Minibinder design against a Clostridiales Smr domain-containing protein

The starting design was an 80-residue minibinder that laid its first two helices against a mostly helical face of the target, an Smr domain-containing protein from a Clostridiales bacterium. All structures and effects described here are a model's predictions, plausible but untested by experiment.

Target sequence: MRVVNIKKDNPNADYALFLIDEEIRYSKATGNRVILIIHGYGSHGQGGVIKNEVKKYLTKLKKANVIEDYVFGENWGNLNPTKNLIESIDPETILSQNLSQINSGVSVILI

Starting binder sequence: MDPIEERFREILQEVREFAHEVPEGDLNEFVSRYKALRAELDAALAAGDRERMRELLARLEEAYADFLEAVERARRERAQ

The predicted pose of the binder on its target:
């Protein structure tokens, strides 16, 4: 699992999406299947805007087959089959403090 | 991972460290140049064109130098 924190020191949504693209590229090149994105949910400045843009972008990436799937942190629950698949692929997600409970400040990408 | 690809990633991580210090326009200029060079690097890598890859890295180093100058300019303006 790779972790991308776009909440800290992120000046705008376009830059946040660019960082996500680069992390996807490096994950594919290194065989990493799971990316945890820390985007926040209502910090000062553009926090809410960044979350909304990231959520829209992940939907587009899945539709374009750039990524296999995603789970928004508010949907990280025991009944979510994508969560269960992600945990089976990368058990490090089970130990993650950012995923120890439902967390709308994060999203998870399956490559 | 190819060492030139690793250097591209390293430069991006350094830019990320200072991204909040520059005007949005300067950051957007670097990102635009990076995206273009990265796309050409992918093509050169697939073709095995090592000379082209080195040329693309040199151009990225120039973009990075321009970005660092923008950081320095922004710091001077804040000190005034």
């Amino acid at each position: 699992m790779r972790v991308v924190n776009i909440k800290k020191d992120n000046p705008n949504a376009d830059y946040a999406l660019f960082l996500i693209d680069e992390e996807i590229r490096y994950s594919k090149a290194t065989g990493n299947r799971v990316i945890l994105i820390i985007h926040g949910y209502g910090s000062h400045g553009q926090g809410g805007v960044i979350k909304n843009e990231v959520k829209k972008y992940l939907t587009k990436l899945k539709k374009a087959n750039v990524i296999e799937d995603y789970v928004f942190g508010e949907n990280w629950g025991n009944l979510n089959p994508t969560k269960n698949l992600i945990e089976s692929i990368d058990p490090e997600t089970i130990l993650s403090q950012n995923l120890s409970q439902i967390n709308s400040g994060v999203s998870v990408i399956l490559i | 991972m190819d060492p030139i690809e690793e250097r591209f990633r390293e430069i991006l991580q350094e830019v990320r460290e200072f991204a909040h210090e520059v005007p949005e326009g300067d950051l957007n200029e670097f990102v635009s140049r990076y995206k273009a060079l990265r796309a050409e690097l992918d093509a050169a890598l697939a073709a095995g064109d090592r000379e082209r890859m080195r040329e693309l890295l040199a151009r990225l180093e120039e973009a990075y130098a321009d970005f660092l100058e923008a950081v320095e300019r922004a710091r001077r303006e804040r000190a005034q």

Binder helix 1 presented R9, L12, R16 and A19, while helix 2 brought L27, V31, Y34 and K35 onto the aromatic patch formed by target Y15 and F18. Farther along helix 2, D42 made a salt bridge with target R25. Every swap was made in the binder, and each mutant was built from and compared with the running best, initially the starting design.

1. The swaps were R to Q at position 9 and E to L at position 24. R9 had formed a salt bridge with target E23 and touched target Y26, close to the like charge of target R2; E24 had hydrogen-bonded to target N12. Predicted binding was about the same, and the starting design was kept. The mutant could not be placed reliably on the target, so contacts offered no explanation.

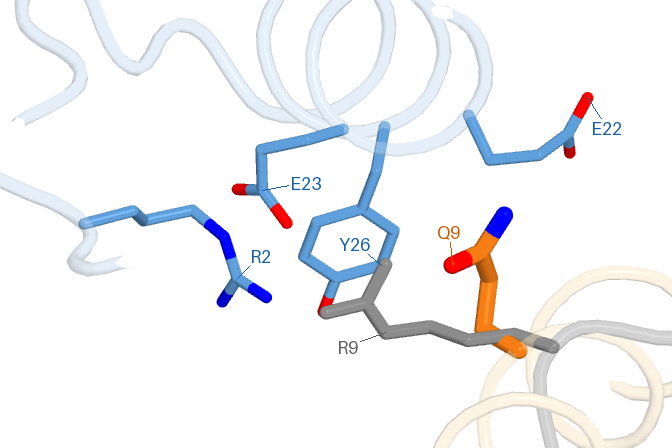
R to Q at position 9, with the old side chain in gray, the new one in orange and target R2, E22, E23 and Y26 in blue. In every panel, a dashed line is a polar contact in that particular model; only those that persist from model to model count as bonds in the text.

2. R to F at position 9 was tried alone, replacing the helix 1 arginine that sat among target R2, E23 and Y26. The swap was predicted to strengthen binding greatly, and this mutant became the running best. F9 packed against all three residues, while binder H20 lost contact with target D9. Aromatic packing and relief from repulsion by target R2 probably outweighed the lost salt bridge.

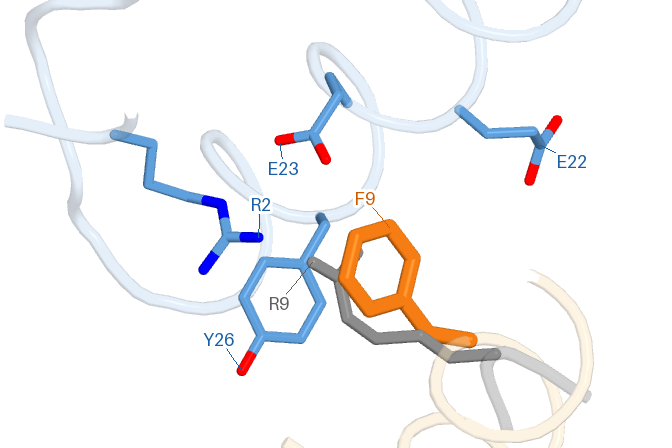
R to F at position 9, beside target R2, E22, E23 and Y26.

3. This mutant combined F to Y at position 9 with K to L at position 35. F9 had rested against target R2, E23 and Y26, and K35 against target F18. Predicted binding fell sharply, and neither swap was kept. Y9 stayed on target Y26 but now hydrogen-bonded to target R2 and E23, while L35 still met target F18. The new bonds may not have repaid the cost of taking a hydroxyl out of water, though either swap could have been responsible.

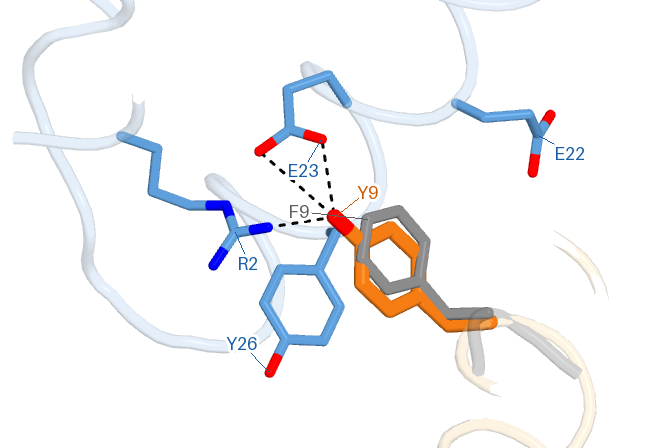
F to Y at position 9, with target R2, E22, E23 and Y26.

4. R to Y at position 16 was paired with L to Y at position 27. R16 had hydrogen-bonded to the target's N5 backbone, formed salt bridges with its D9 and E23, and touched its L19; L27 had lain against target Y15. The pair was predicted to weaken binding severely and was discarded. No dependable bound structure emerged. Lost charge pairing or crowding by the rings were possible causes.

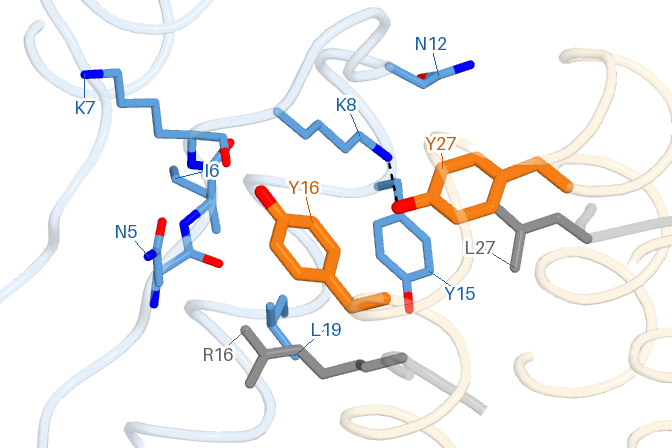
R to Y at position 16 and L to Y at position 27, among target residues including N5, N12, Y15 and L19.

5. The swaps were E to R at position 6 and E to R at position 24. E6 had only grazed target Y26, and E24 had hydrogen-bonded to target N12. Together they were predicted to strengthen binding, and both joined F9 in the running best. R6 hydrogen-bonded to target Y26, and R24 to the backbone of target N10. Arginine's reach and hydrogen-bond donors may have suited these peripheral sites, but the gain could not be assigned to either swap.

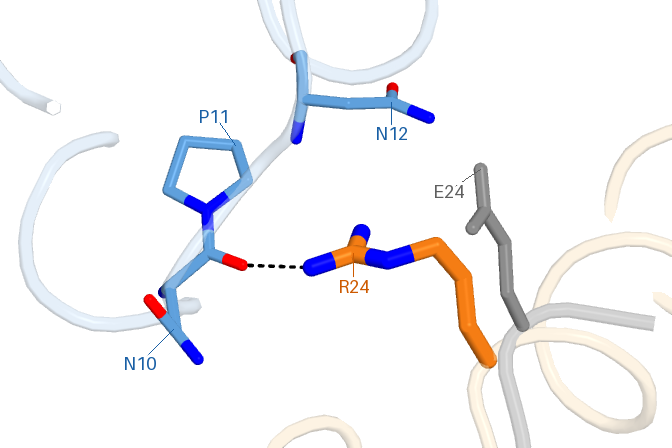
E to R at position 24, next to target N10, P11 and N12.

6. R to V at position 16 came with K to R at position 35. R16 had engaged the target's N5 backbone, D9 and L19, and K35 had leaned on target F18. Binding was predicted to weaken, so the running best stood. V16 only brushed target Y15 and L19, R35 stayed on target F18, and binder R24 lost its bond to target N10. A likely cause was that valine could replace neither the salt bridge nor the hydrogen bond of R16.

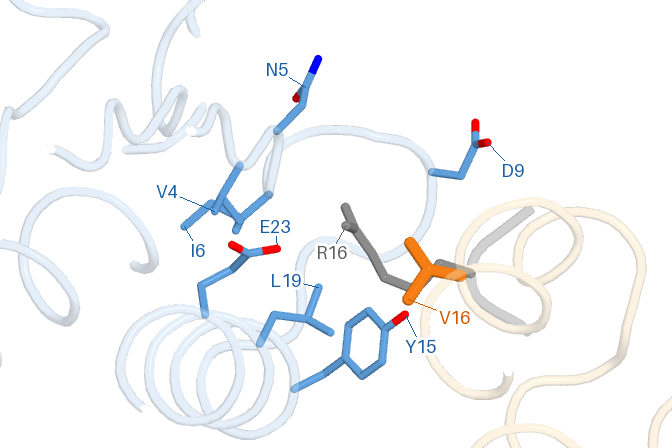
R to V at position 16, with target residues including N5, D9, Y15 and L19.

7. This mutant carried M to A at position 1 and A to L at position 19. M1 had covered target Y26, A29 and T30, while A19 had sat just within reach of target D9 and Y15. A large loss of binding was predicted, and both swaps were dropped. The modelled complex was too uncertain to show whether lost packing or added bulk mattered more.

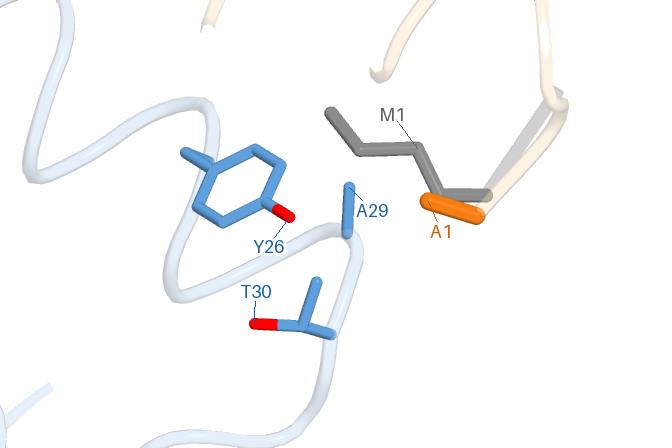
M to A at position 1, near target Y26, A29 and T30.

8. R to K at position 6 was combined with F to V at position 9. R6 had hydrogen-bonded to target Y26, and F9 had spanned target R2, E23 and Y26. The mutant was predicted to bind much more weakly and was set aside. K6 made no lasting contact, and V9 reached only target Y26. Binder M1 also left target A29 and T30, and binder R16 stopped packing against target D9. Valine was probably too small to replace the ring, although the lysine may have contributed.

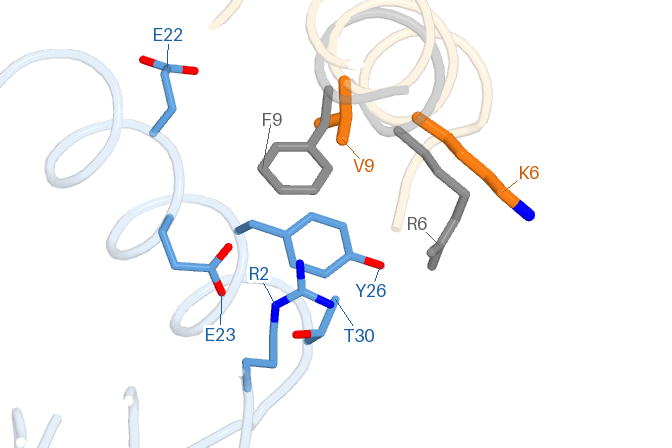
F to V at position 9 and R to K at position 6, with target R2, E22, E23, Y26 and T30.

9. R to Q at position 16 was made alone. R16 had bonded to the target's N5 backbone, paired with its D9 and rested on its L19. This was predicted to weaken binding greatly, so arginine stayed. Q16 kept target L19 but otherwise turned to target Y15, packing and hydrogen-bonding there, while binder R24 shifted its backbone bond from target N10 to P11. The shorter, neutral side chain apparently could not make up for the links to target N5 and D9.

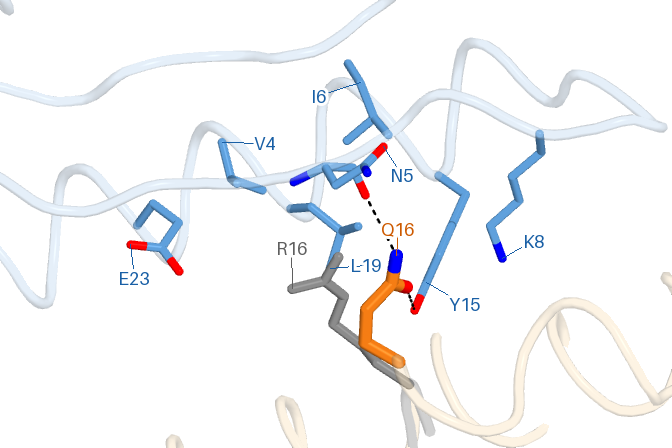
R to Q at position 16, among target residues including N5, Y15 and L19.

10. The swaps were M to S at position 1 and A to D at position 19. M1 had lain across target Y26, A29 and T30, and A19 had lightly touched target D9 and Y15. Predicted binding declined, and neither was retained. S1 kept only target A29, while D19 packed against and hydrogen-bonded to target Y15. Binder R6 and R24 lost their hydrogen bonds, and R16 its packing against target D9. Reduced terminal packing or an acid near target D9 could have explained the decline.

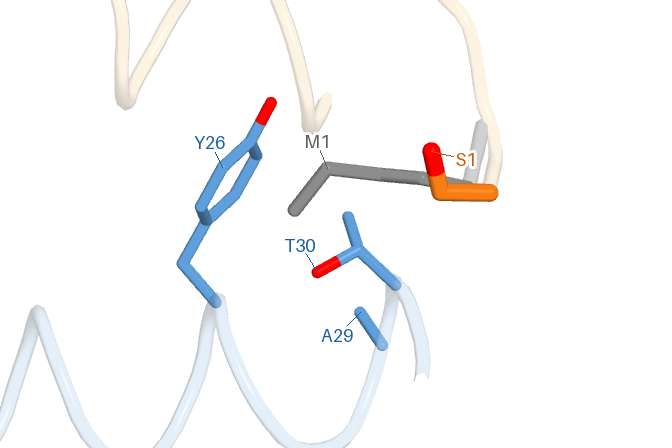
M to S at position 1, beside target Y26, A29 and T30.

11. A to L at position 19 was tested by itself, where alanine had skimmed target D9 and Y15. It was predicted to weaken binding substantially and was rejected. L19 of the binder packed against target Y15, but binder R16 lost its salt bridge and packing with target D9, and binder R24 moved from target N10 to P11. The extra bulk seemed to gain a local contact at its neighbours' expense.

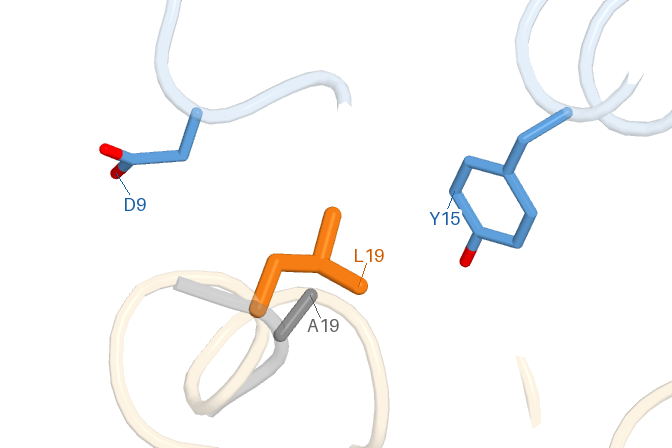
A to L at position 19, with target D9 and Y15.

12. V to L at position 31 changed a helix 2 residue that had touched both target Y15 and F18. Much weaker binding was predicted, and valine was kept. L31 contacted only target Y15. The compact, beta-branched valine probably fitted against the two rings in a way the longer leucine could not, although both are hydrophobic.

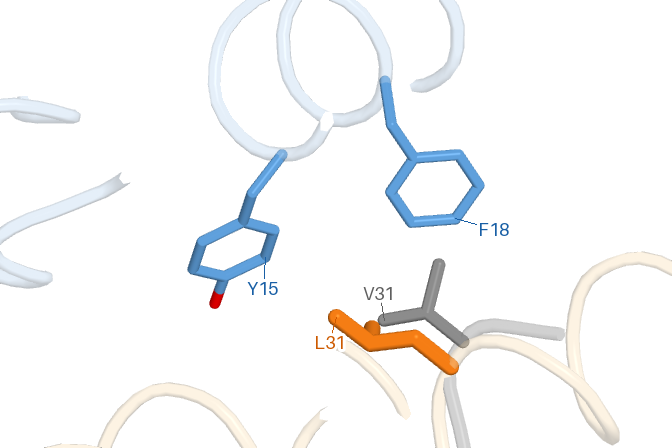
V to L at position 31, next to target Y15 and F18.

13. A to V at position 19 replaced the helix 1 alanine lying at the fringe of target D9 and Y15. Predicted binding dropped steeply, leaving the running best unchanged. V19 packed against target P11 and Y15, binder L12 reached target L19, and binder H20 reached target K8 and D9. However, binder R16 lost its packing against target D9, and binder R24 its bond to target N10. As with leucine, added bulk may have disturbed interactions worth more than those gained.

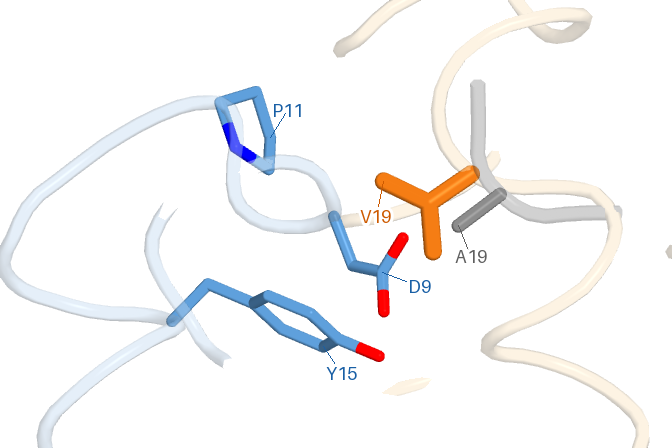
A to V at position 19, near target D9, P11 and Y15.

14. R to H at position 24 altered the helix 2 residue that had hydrogen-bonded to the backbone of target N10. The swap was predicted to leave binding essentially unchanged, and arginine remained. H24 made the same bond, while binder A19 settled against target D9 and binder M1 lost target T30. This suggested that arginine's length and full charge were dispensable here.

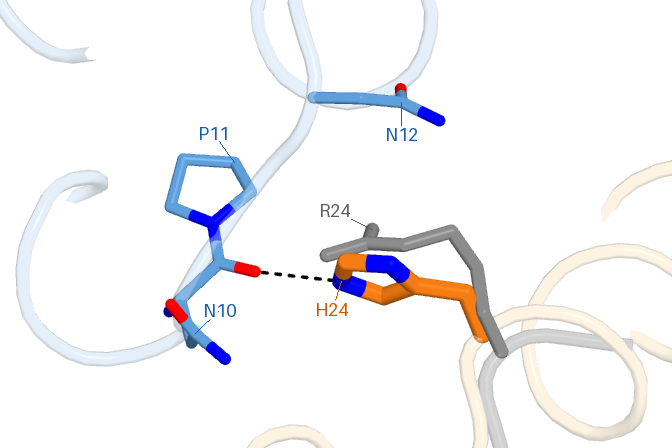
R to H at position 24, with target N10, P11 and N12.

15. M to E at position 1 accompanied L to Q at position 12. M1 had contacted target Y26, A29 and T30, and L12 had packed against target F18 and E22. The combination was predicted to weaken binding sharply and was not carried forward. E1 hydrogen-bonded to target Y26 and touched target T30, while Q12 kept only target E22. Binder R6 and R24 also lost their hydrogen bonds. Giving up hydrophobic packing probably hurt, though each swap's share was unresolved.

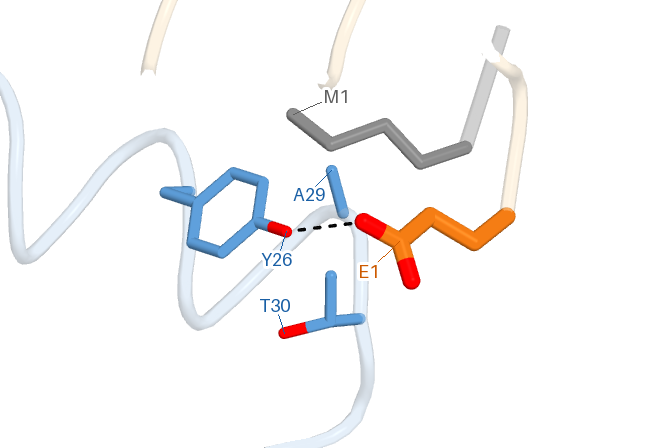
M to E at position 1, next to target Y26, A29 and T30.

16. E to R at position 17 reversed the charge of a helix 1 residue in glancing contact with target K8. Predicted binding hardly moved, and the running best was retained. R17 found no stable partner on the target, so the position probably lay too far outside the interface for its charge to matter.

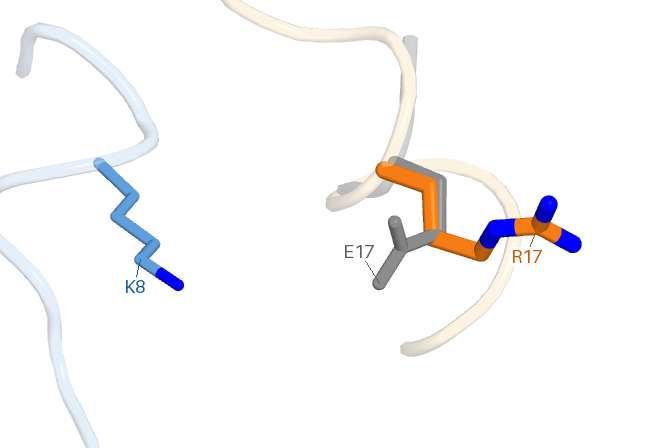
E to R at position 17, with target K8.

17. The swaps were I to L at position 4 and R to V at position 16. I4 had made no persistent target contact, whereas R16 had held the target's N5 backbone, D9 and L19. The pair was predicted to weaken binding and was dropped. L4 also stayed clear of the target, and V16 only grazed target D9, Y15 and L19. As in mutant 6, losing the arginine's polar interactions was the likelier cause.

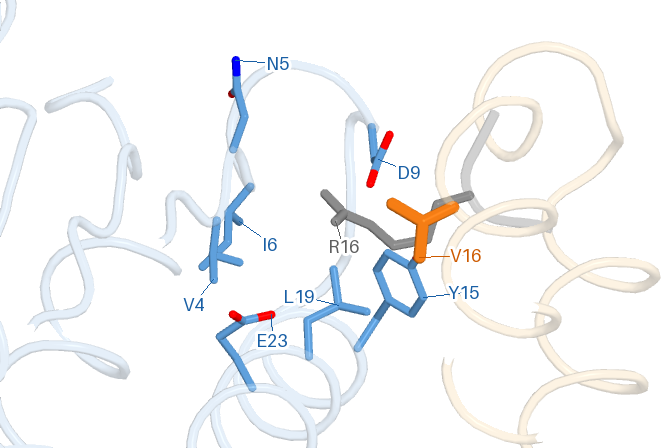
R to V at position 16, near target residues including N5, D9, Y15 and L19.

The overall best was mutant 5, which carried E to R at position 6, R to F at position 9 and E to R at position 24. It was predicted to bind far more strongly than the starting design, and its interface was modelled with confidence.

Final binder sequence: MDPIERRFFEILQEVREFAHEVPRGDLNEFVSRYKALRAELDAALAAGDRERMRELLARLEEAYADFLEAVERARRERAQ

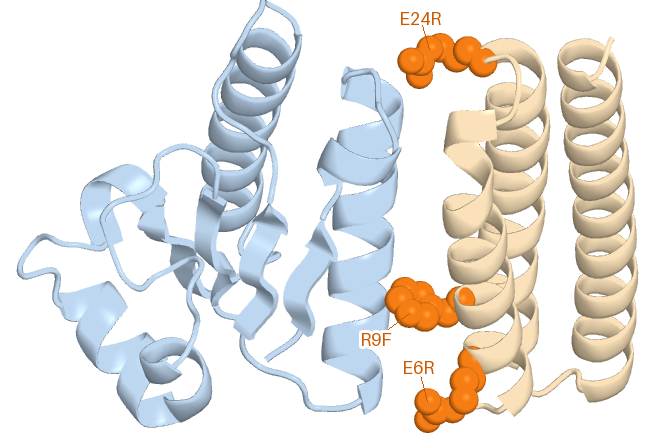
The whole final complex, with the target in pale blue, the binder in pale orange and the side chains changed from the start as orange spheres.

Against this target, the predictions favored closely fitted hydrophobic packing supported by polar anchors. Phenylalanine at binder position 9, spanning target R2, E23 and Y26, gave the only gain traced to a single swap. Single swaps also supported arginine at position 16, to reach target D9 and the N5 backbone, compact valine at position 31 against target Y15 and F18, and small alanine at position 19. Evidence for hydrophobic M1 and L12 and for hydrogen-bonding R6 on the binder came only from paired swaps. Position 24 accepted either arginine or histidine as a partner for the target N10 backbone.

The modelled interface also included binder L27 on target Y15, binder Y34 on target F18 and E22, binder K35 on target F18, and binder R38 and D42 at target R25, though none of these was tested alone. The predictions argued against enlarging positions 19 or 31, against replacing R16 and, less directly, against smaller or more polar side chains at positions 1, 9 and 12. They generally disfavored new contacts gained at the cost of the established packing and anchors.